Biochemist: The target is an aldehyde-activating protein from a Rhodospirillaceae bacterium, with this sequence: MWRRLGWRAACACGSIRYALKAKPLIVHACHCTDCQRLTGGPFVINAWIEKAKVELLSSNPASFKFDTGGRDNSVHFCPQCGTYVWTEYMPGFCFVRACTLDEQNALIPDVHIFARSKQPWLDLPGDIPVHEVYYDRDKVWPDDSLARFAAVTASMK

The starting minibinder is: GLSREEAKKIVEEMDKKWDYYINILFTYLFLAPDPGRVPPEMVEKYEEYKKKMKRYKEAKKLLQ

A model of the two together, with the target as the first chain:
């Protein structure tokens, strides 16, 4: 039972700890150039979840603003070890770095996005949908995730 | 200025199209990491969203 203790996560040094209180709405493998530059890796795995469903179990991470294309992106990281833990740029939501989970392989990407900038030496498995840029949420997300999304965005009225 | 009846109509119309405008916002924010490649159609829709949301907020404030 990989979920016996909930979805607990930490930075590499353990000083920033948190838990996901629900299954992510969707899990992205993002190949965009910002993700590559910010991490130095070929892509990142982001778990899209309601901000209210991320429970902080430690002191707050540090953050910095990374404003690309006019969105207000807050990148949260451990100030001791530099691990990026989540970002915030969509109102009411967080994008949690999936590989910071204690069980680092617990979240498998549902889709690849921004594949137009995927590293050319990567071969992707054929069983996960691949999008050059973006997708239609109504066609990709499960119904329960759509309902949870609608609840958050309705509170913005 | 904006009458209460006009404000009620603005709120009702925006509430009816809420999901349409939310999808425009979140699609635009999705694309923003690569701003040179945001389709012109989406830029136009985002400008419409901003205008409509501004009017919506003004109308809601008047009706409070």
């Amino acid at each position: 039972m990989w979920r016996r203790l909930g979805w607990r996560a930490a930075c590499a040094c353990g000083s920033i700890r948190y838990a996901l209180k629900a299954k992510p709405l969707i899990v992205h493998a993002c190949h965009c150039t910002d993700c590559q530059r910010l991490t130095g890796g070929p892509f990142v795995i982001n778990a899209w979840i309601e901000k209210a469903k991320v429970e902080l179990l430690s002191s707050n991470p540090a953050s910095f603003k990374f404003d690309t294309g006019g969105r207000d992106n807050s990148v949260h990281f451990c100030p001791q070890c530099g691990t990026y833990v989540w970002t915030e740029y969509m109102p009411g939501f967080c994008f949690v770095r999936a590989c910071t989970l204690d069980e680092q392989n617990a979240l498998i990407p549902d889709v690849h996005i921004f594949a137009r900038s995927k590293q050319p030496w990567l071969d992707l498995p054929g069983d996960i949908p691949v999008h050059e840029v973006y997708y239609d949420r109504d066609k990709v997300w499960p119904d329960d995730s759509l309902a949870r999304f609608a609840a958050v965005t309705a509170s913005m009225k | 200025g904006l009458s209460r009846e006009e404000a009620k109509k603005i709120v009702e119309e925006m509430d009816k199209k809420w999901d349409y405008y939310i999808n425009i916002l979140f699609t635009y924010l999705f694309l923003a990491p690569d701003p040179g490649r945001v389709p012109p159609e989406m830029v136009e829709k985002y400008e419409e969203y901003k205008k409509k949301m501004k009017r919506y907020k003004e109308a809601k404030k008047l009706l409070q």

Structural biologist: Every structure and change in binding we discuss is a computed prediction, with nothing measured in the lab.

Biochemist: The first step is Ala32 to Leu, in the binder's first helix, where the alanine rests against the target's Gly69 and Arg71. What happens?

Structural biologist: Predicted affinity is essentially unchanged, so we keep the starting sequence as the working design. Leucine touches Arg71 but not Gly69, and its extra bulk seems to add nothing.

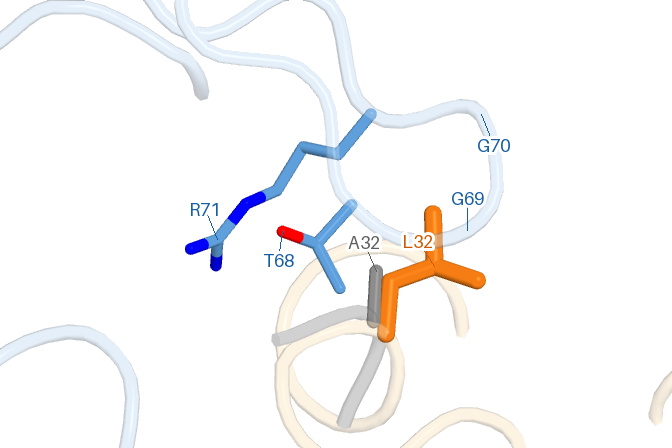
Ala32 to Leu near the target's Gly69 and Arg71, with the old side chain gray, the new one orange and target residues blue. Dashes in these pictures mark polar contacts in a single prediction; the discussion ignores those that don't recur across predictions.

Biochemist: Binder Arg37, in a loop, lies against the target's Arg116 despite their like charges. What about Arg37 to Lys?

Structural biologist: That is a much poorer predicted binder, with no reliable placement on the target. Arginines can stack their flat guanidinium groups, which lysine cannot imitate, but that explanation is a guess.

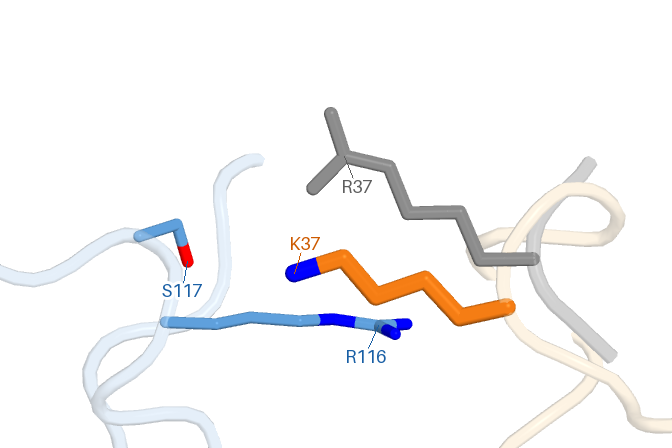
Arg37 to Lys, overlaid on the working design's pose, beside target Arg116 and Ser117.

Biochemist: And Asp15 to Tyr? That first-helix aspartate only grazes the target's Lys157.

Structural biologist: Predicted affinity falls sharply, and the model cannot settle on a complex. So marginal a contact doesn't explain a loss this large.

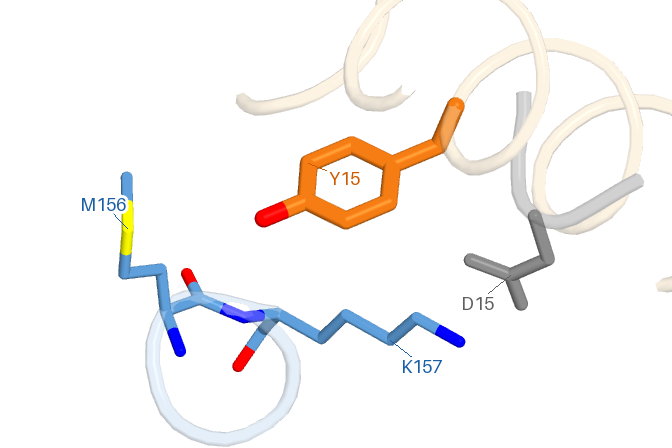
Asp15 to Tyr, overlaid on the working design's pose, near target Met156 and Lys157.

Biochemist: Binder Pro33 ends the first helix, touching the target's Asp34 and Arg71. How does Pro33 to Gln fare?

Structural biologist: It outperforms in silico and enters the working design. Glutamine contacts the target's Cys32, Arg71 and Phe114 and hydrogen bonds to Tyr89, so its longer reach probably helps. Elsewhere, binder Tyr56 meets target Lys157, while binder Leu29 loses its backbone hydrogen bond to Arg71 and Ala32 leaves Gly69.

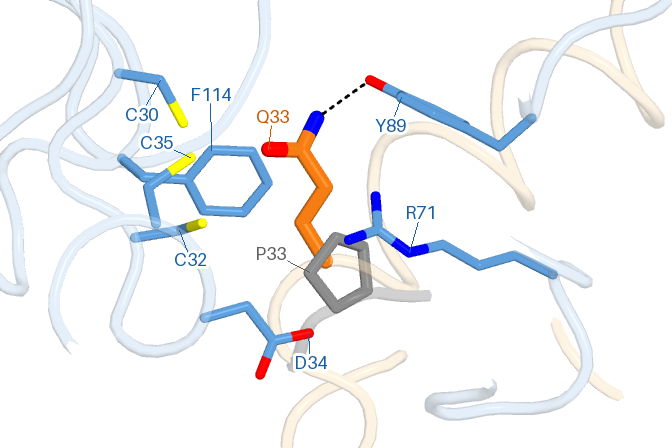
Pro33 to Gln among target Cys32, Asp34, Arg71, Tyr89 and Phe114.

Biochemist: What about Leu29 to Gln? This first-helix leucine now sits against the target's Arg71, Tyr89 and Met90.

Structural biologist: The calculation disfavors it. Glutamine keeps the same neighbors, though binder Tyr56 loses target Lys157. A polar amide probably suits this largely greasy patch less well than leucine.

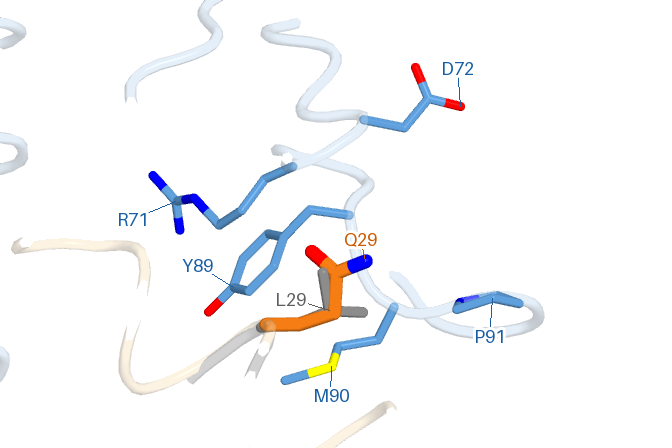
Leu29 to Gln beside target Arg71, Tyr89 and Met90.

Biochemist: Next door, binder Phe30 nestles among the target's His28, Trp48, Met90, Ile113, Tyr134 and Tyr135. What does Phe30 to Tyr do?

Structural biologist: Predicted affinity falls. Tyrosine gains a hydrogen bond to His28 and keeps the other neighbors except Tyr135. That bond may not repay the cost of putting a hydroxyl in a mostly hydrophobic pocket.

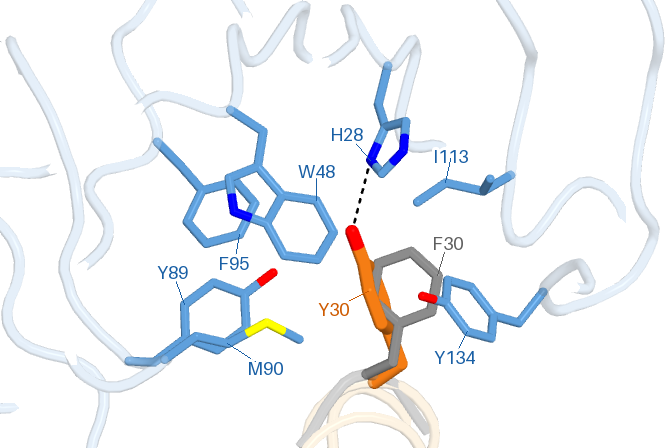
Phe30 to Tyr among target His28, Trp48, Met90, Ile113 and Tyr134.

Biochemist: With Gln33 in place, binder Ala32 touches only the target's Arg71. How does Ala32 to Leu do in this setting?

Structural biologist: The calculation is again indifferent, and alanine stays. Leucine also touches just Arg71. Meanwhile binder Leu25 and Leu29 lose target Pro91 and Tyr89, respectively, and binder Tyr28 loses its hydrogen bond to the target's Gly69 backbone, at no evident net cost.

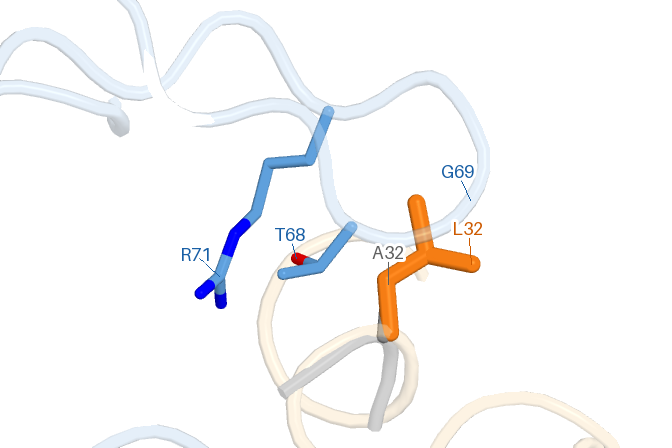
Ala32 to Leu near target Thr68, Gly69 and Arg71.

Biochemist: And Ala32 to Gln, from that same contact with Arg71?

Structural biologist: It underperforms in silico. Glutamine touches Arg71 and Gly69 and hydrogen bonds to the Gly69 backbone. Binder Asp34 also gains hydrogen bonds to target Thr33 and Ser117, but binder Asn23 loses one to target Arg137. Since leucine fits, size alone is an unlikely cause; the new polar contacts may shift the binder unhelpfully.

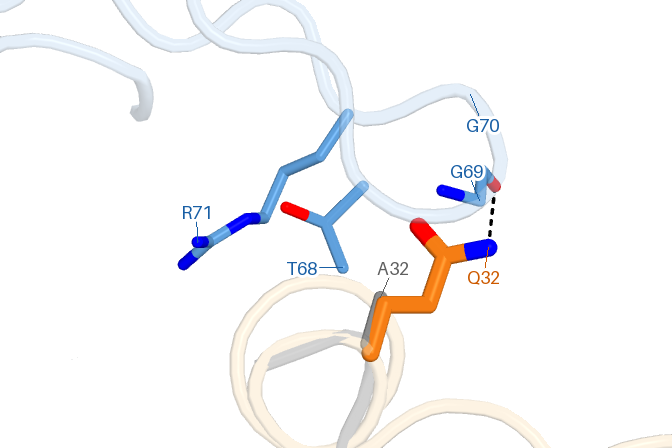
Ala32 to Gln beside target Gly69 and Arg71.

Biochemist: Binder Phe26, in the first helix, is surrounded by the target's Trp48, Met90, Pro91, Phe93, Phe149 and Thr153. What comes of Phe26 to Lys?

Structural biologist: It is strongly disfavored by the calculation, which finds no convincing binding mode. Lysine gives up the ring and would bring a charge into a hydrophobic pocket, both probably costly.

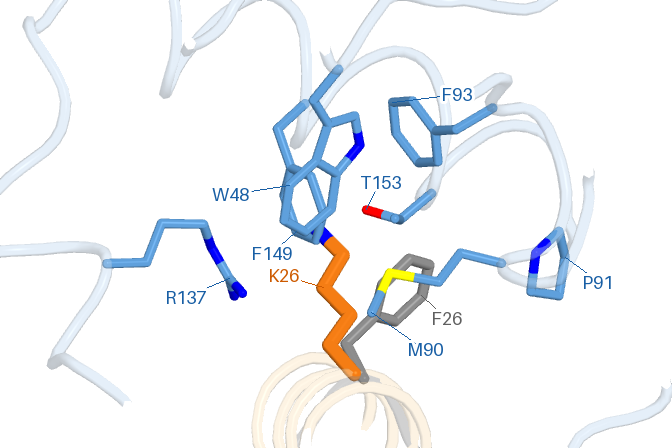
Phe26 to Lys, overlaid on the working design's pose, among target Trp48, Met90, Phe93 and Phe149.

Biochemist: What about Phe30 to Leu, in the pocket lined by the target's Trp48, Met90 and Tyr134?

Structural biologist: Predicted affinity holds about level, so Phe30 stays. Leucine keeps Met90 and Tyr134, lets go of the rest and picks up target Phe114, while binder Leu29 regains its backbone bond to target Arg71. Apparently this pocket doesn't require a ring.

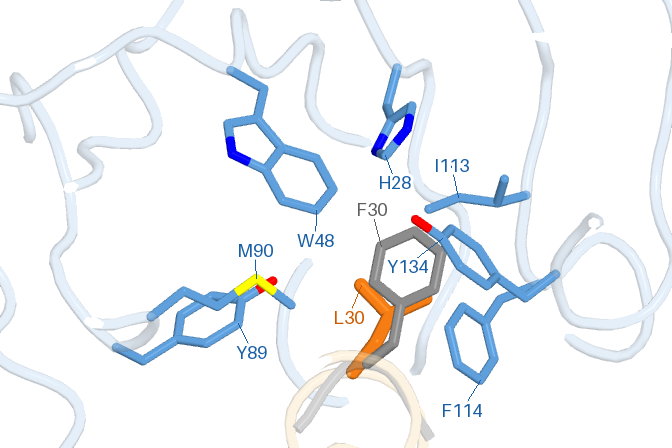
Phe30 to Leu among target Trp48, Met90, Phe114 and Tyr134.

Biochemist: In the binder's second helix, Tyr56 leans on the target's Lys157. How does Tyr56 to Ala compare?

Structural biologist: It is a poorer predicted binder. Alanine makes no lasting contact with the target. The ring may help by covering the lysine, or by supporting the binder's own fold.

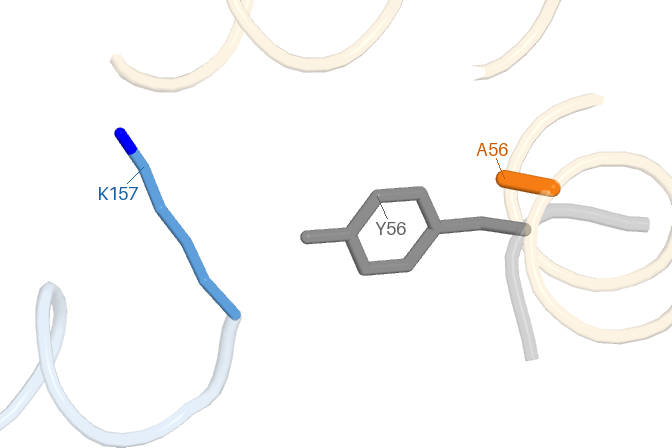
Tyr56 to Ala near target Lys157.

Biochemist: Binder Gln33 touches the target's Cys32, Arg71 and Phe114 and hydrogen bonds to Tyr89. What about Gln33 to His?

Structural biologist: The two perform alike in silico, and we keep glutamine. Histidine contacts Cys32 and Phe114 and hydrogen bonds to Arg71 and Tyr89, while binder Leu29 slips off Tyr89. It seems to do much the same job.

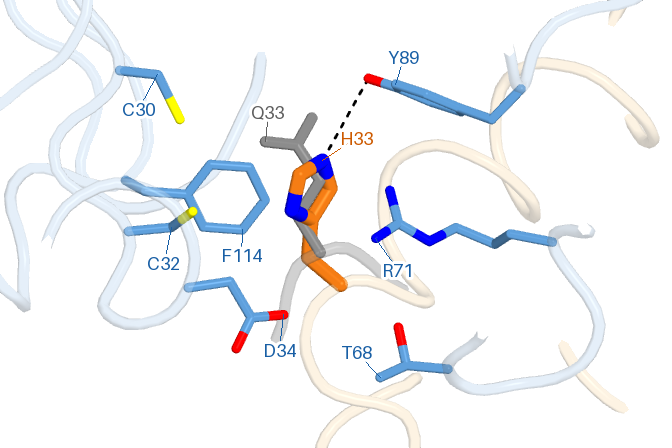
Gln33 to His among target Cys32, Arg71, Tyr89 and Phe114.

Biochemist: And Phe30 to Met, where the ring meets target residues including His28, Trp48, Met90 and Tyr134?

Structural biologist: Predicted affinity rises, and Met30 joins Gln33 in the working design. Methionine keeps Trp48, Met90 and Tyr134, trading the target's His28, Ile113 and Tyr135 for Phe95 and Phe114. Leucine reaches Phe114 too, but misses Trp48 and Phe95, so a flexible, unbranched chain may fit this aromatic lining better.

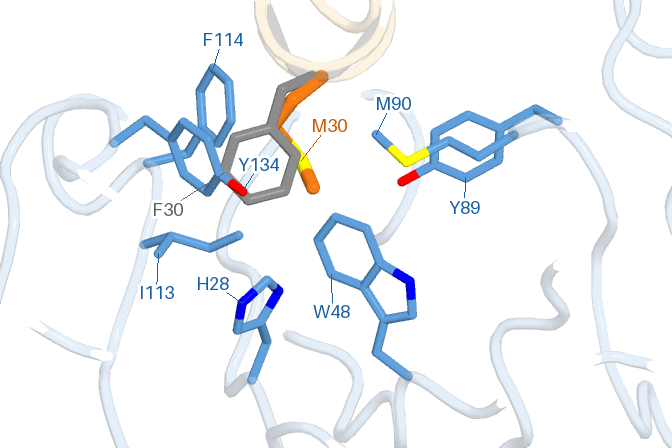
Phe30 to Met among target Trp48, Met90, Phe114 and Tyr134.

Biochemist: Binder Gln33 now contacts just the target's Cys32 and Phe114. What does Gln33 to Lys do?

Structural biologist: It is a comparable predicted binder, so glutamine remains. Lysine keeps those contacts and adds target Cys30, but brings its positive charge near Arg71, and the effects may cancel. Reaching Cys32 and Phe114, as glutamine, histidine and lysine all do, seems more important than a particular hydrogen bond.

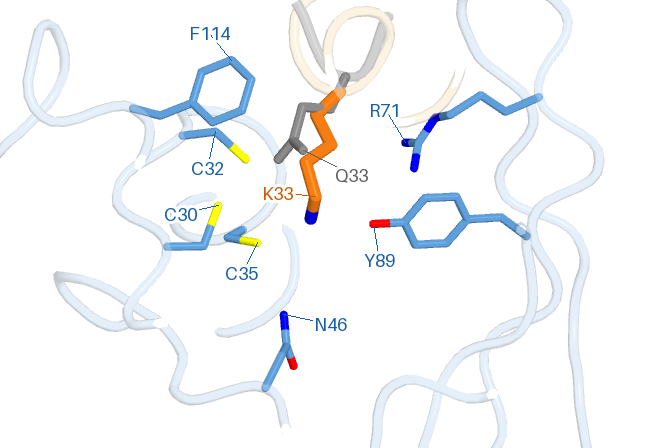
Gln33 to Lys among target Cys30, Cys32, Arg71 and Phe114.

Biochemist: Binder Leu29 currently touches the target's Arg71 and Met90, with a backbone hydrogen bond to Arg71. What about Leu29 to Val?

Structural biologist: That mutation underperforms in silico. Valine retains those interactions and adds target Tyr89, but binder Met30 loses target Phe114. Taken with the glutamine result, this suggests that both leucine's shape and its hydrophobicity matter. Valine is also less comfortable in a helix.

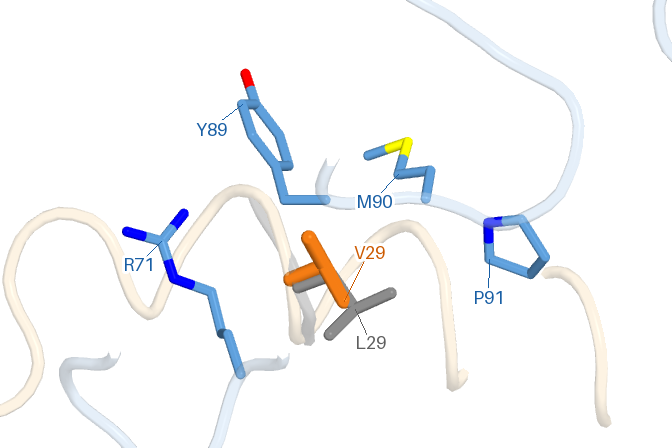
Leu29 to Val beside target Arg71, Tyr89 and Met90.

Biochemist: Binder Trp18, in the first helix, lies against the target's Met156 and Lys157 and hydrogen bonds to the Thr153 backbone. How does Trp18 to Asp fare?

Structural biologist: Predicted affinity drops steeply, and no trustworthy arrangement of the chains emerges. Aspartate offers neither the indole's broad surface nor its hydrogen bond donor, which probably accounts for the loss.

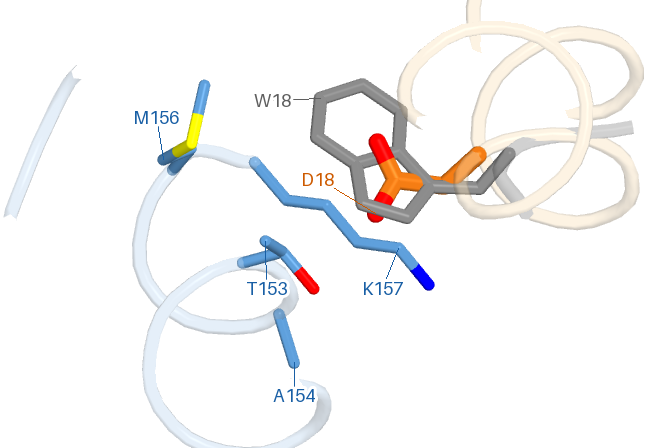
Trp18 to Asp, overlaid on the working design's pose, near target Thr153, Met156 and Lys157.

Biochemist: Lys60, in the binder's second helix, touches the target's Lys157 and hydrogen bonds to its backbone. And Lys60 to Arg?

Structural biologist: The calculation has no real preference, so lysine stays. Arginine keeps the contact without the hydrogen bond, suggesting that the bond is dispensable.

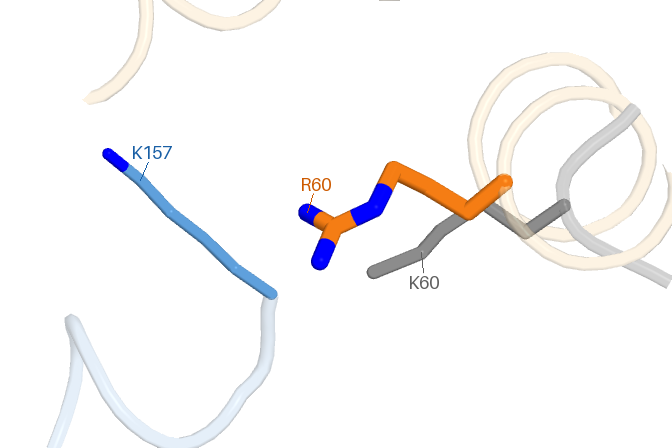
Lys60 to Arg beside target Lys157.

Biochemist: What about Phe26 to Leu, where the ring sits among the target's Trp48, Met90, Pro91, Phe93, Phe149 and Thr153?

Structural biologist: It is a far poorer predicted binder. Leucine reaches only Met90 and Phe149, and binder Ile22 loses Phe149 as well. Hydrophobicity alone seems insufficient: both replacements here lack the broad ring that fills this pocket.

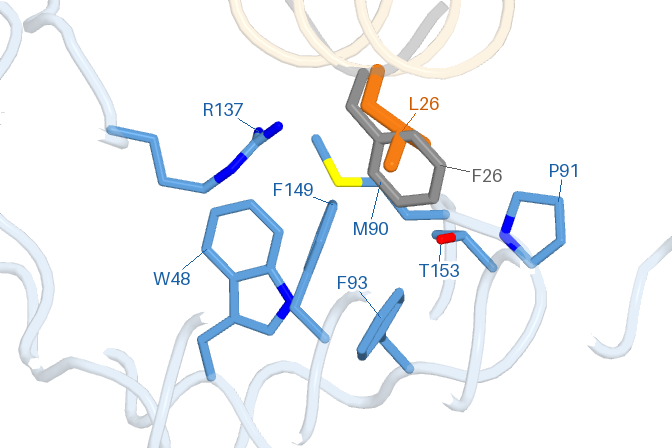
Phe26 to Leu among target Trp48, Met90, Phe93 and Phe149.

Biochemist: Which design comes out best overall?

Structural biologist: The one carrying Pro33 to Gln and Phe30 to Met. It is a far better predicted binder than the start, with a confidently modelled interface. Its sequence is: GLSREEAKKIVEEMDKKWDYYINILFTYLMLAQDPGRVPPEMVEKYEEYKKKMKRYKEAKKLLQ

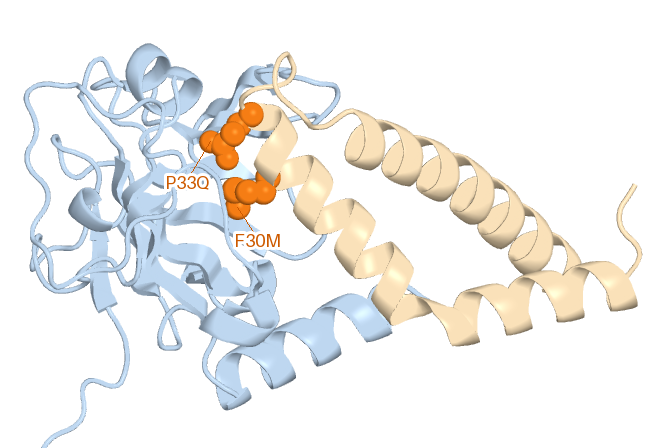
The final complex, with the target pale blue, the binder pale orange and the side chains that differ from the start as orange spheres.

Biochemist: So what does this target want from a binder?

Structural biologist: The predictions favor a helix presenting a mostly hydrophobic face. That means Trp18 against the target's Thr153, Met156 and Lys157, the Phe26 ring among Trp48, Phe93 and Phe149, Leu29 against Arg71 and Met90, and flexible Met30 reaching Trp48, Phe95 and Phe114. Binder position 33 does well with glutamine, or similarly histidine or lysine, extending to target Cys32 and Phe114. Binder Ile22 and the salt bridge from binder Asp34 to target Arg116 persist, though neither is tested by mutation.

The predictions also favor keeping the binder's Asp15, Arg37 and Tyr56, for less clear reasons, while position 32 accepts alanine or leucine and position 60 lysine or arginine. They argue against charged replacements at 18 or 26, leucine at 26, valine at 29, glutamine at 29 or 32, and tyrosine at 30. On this surface, a snug fit appears to count for more than an extra hydrogen bond.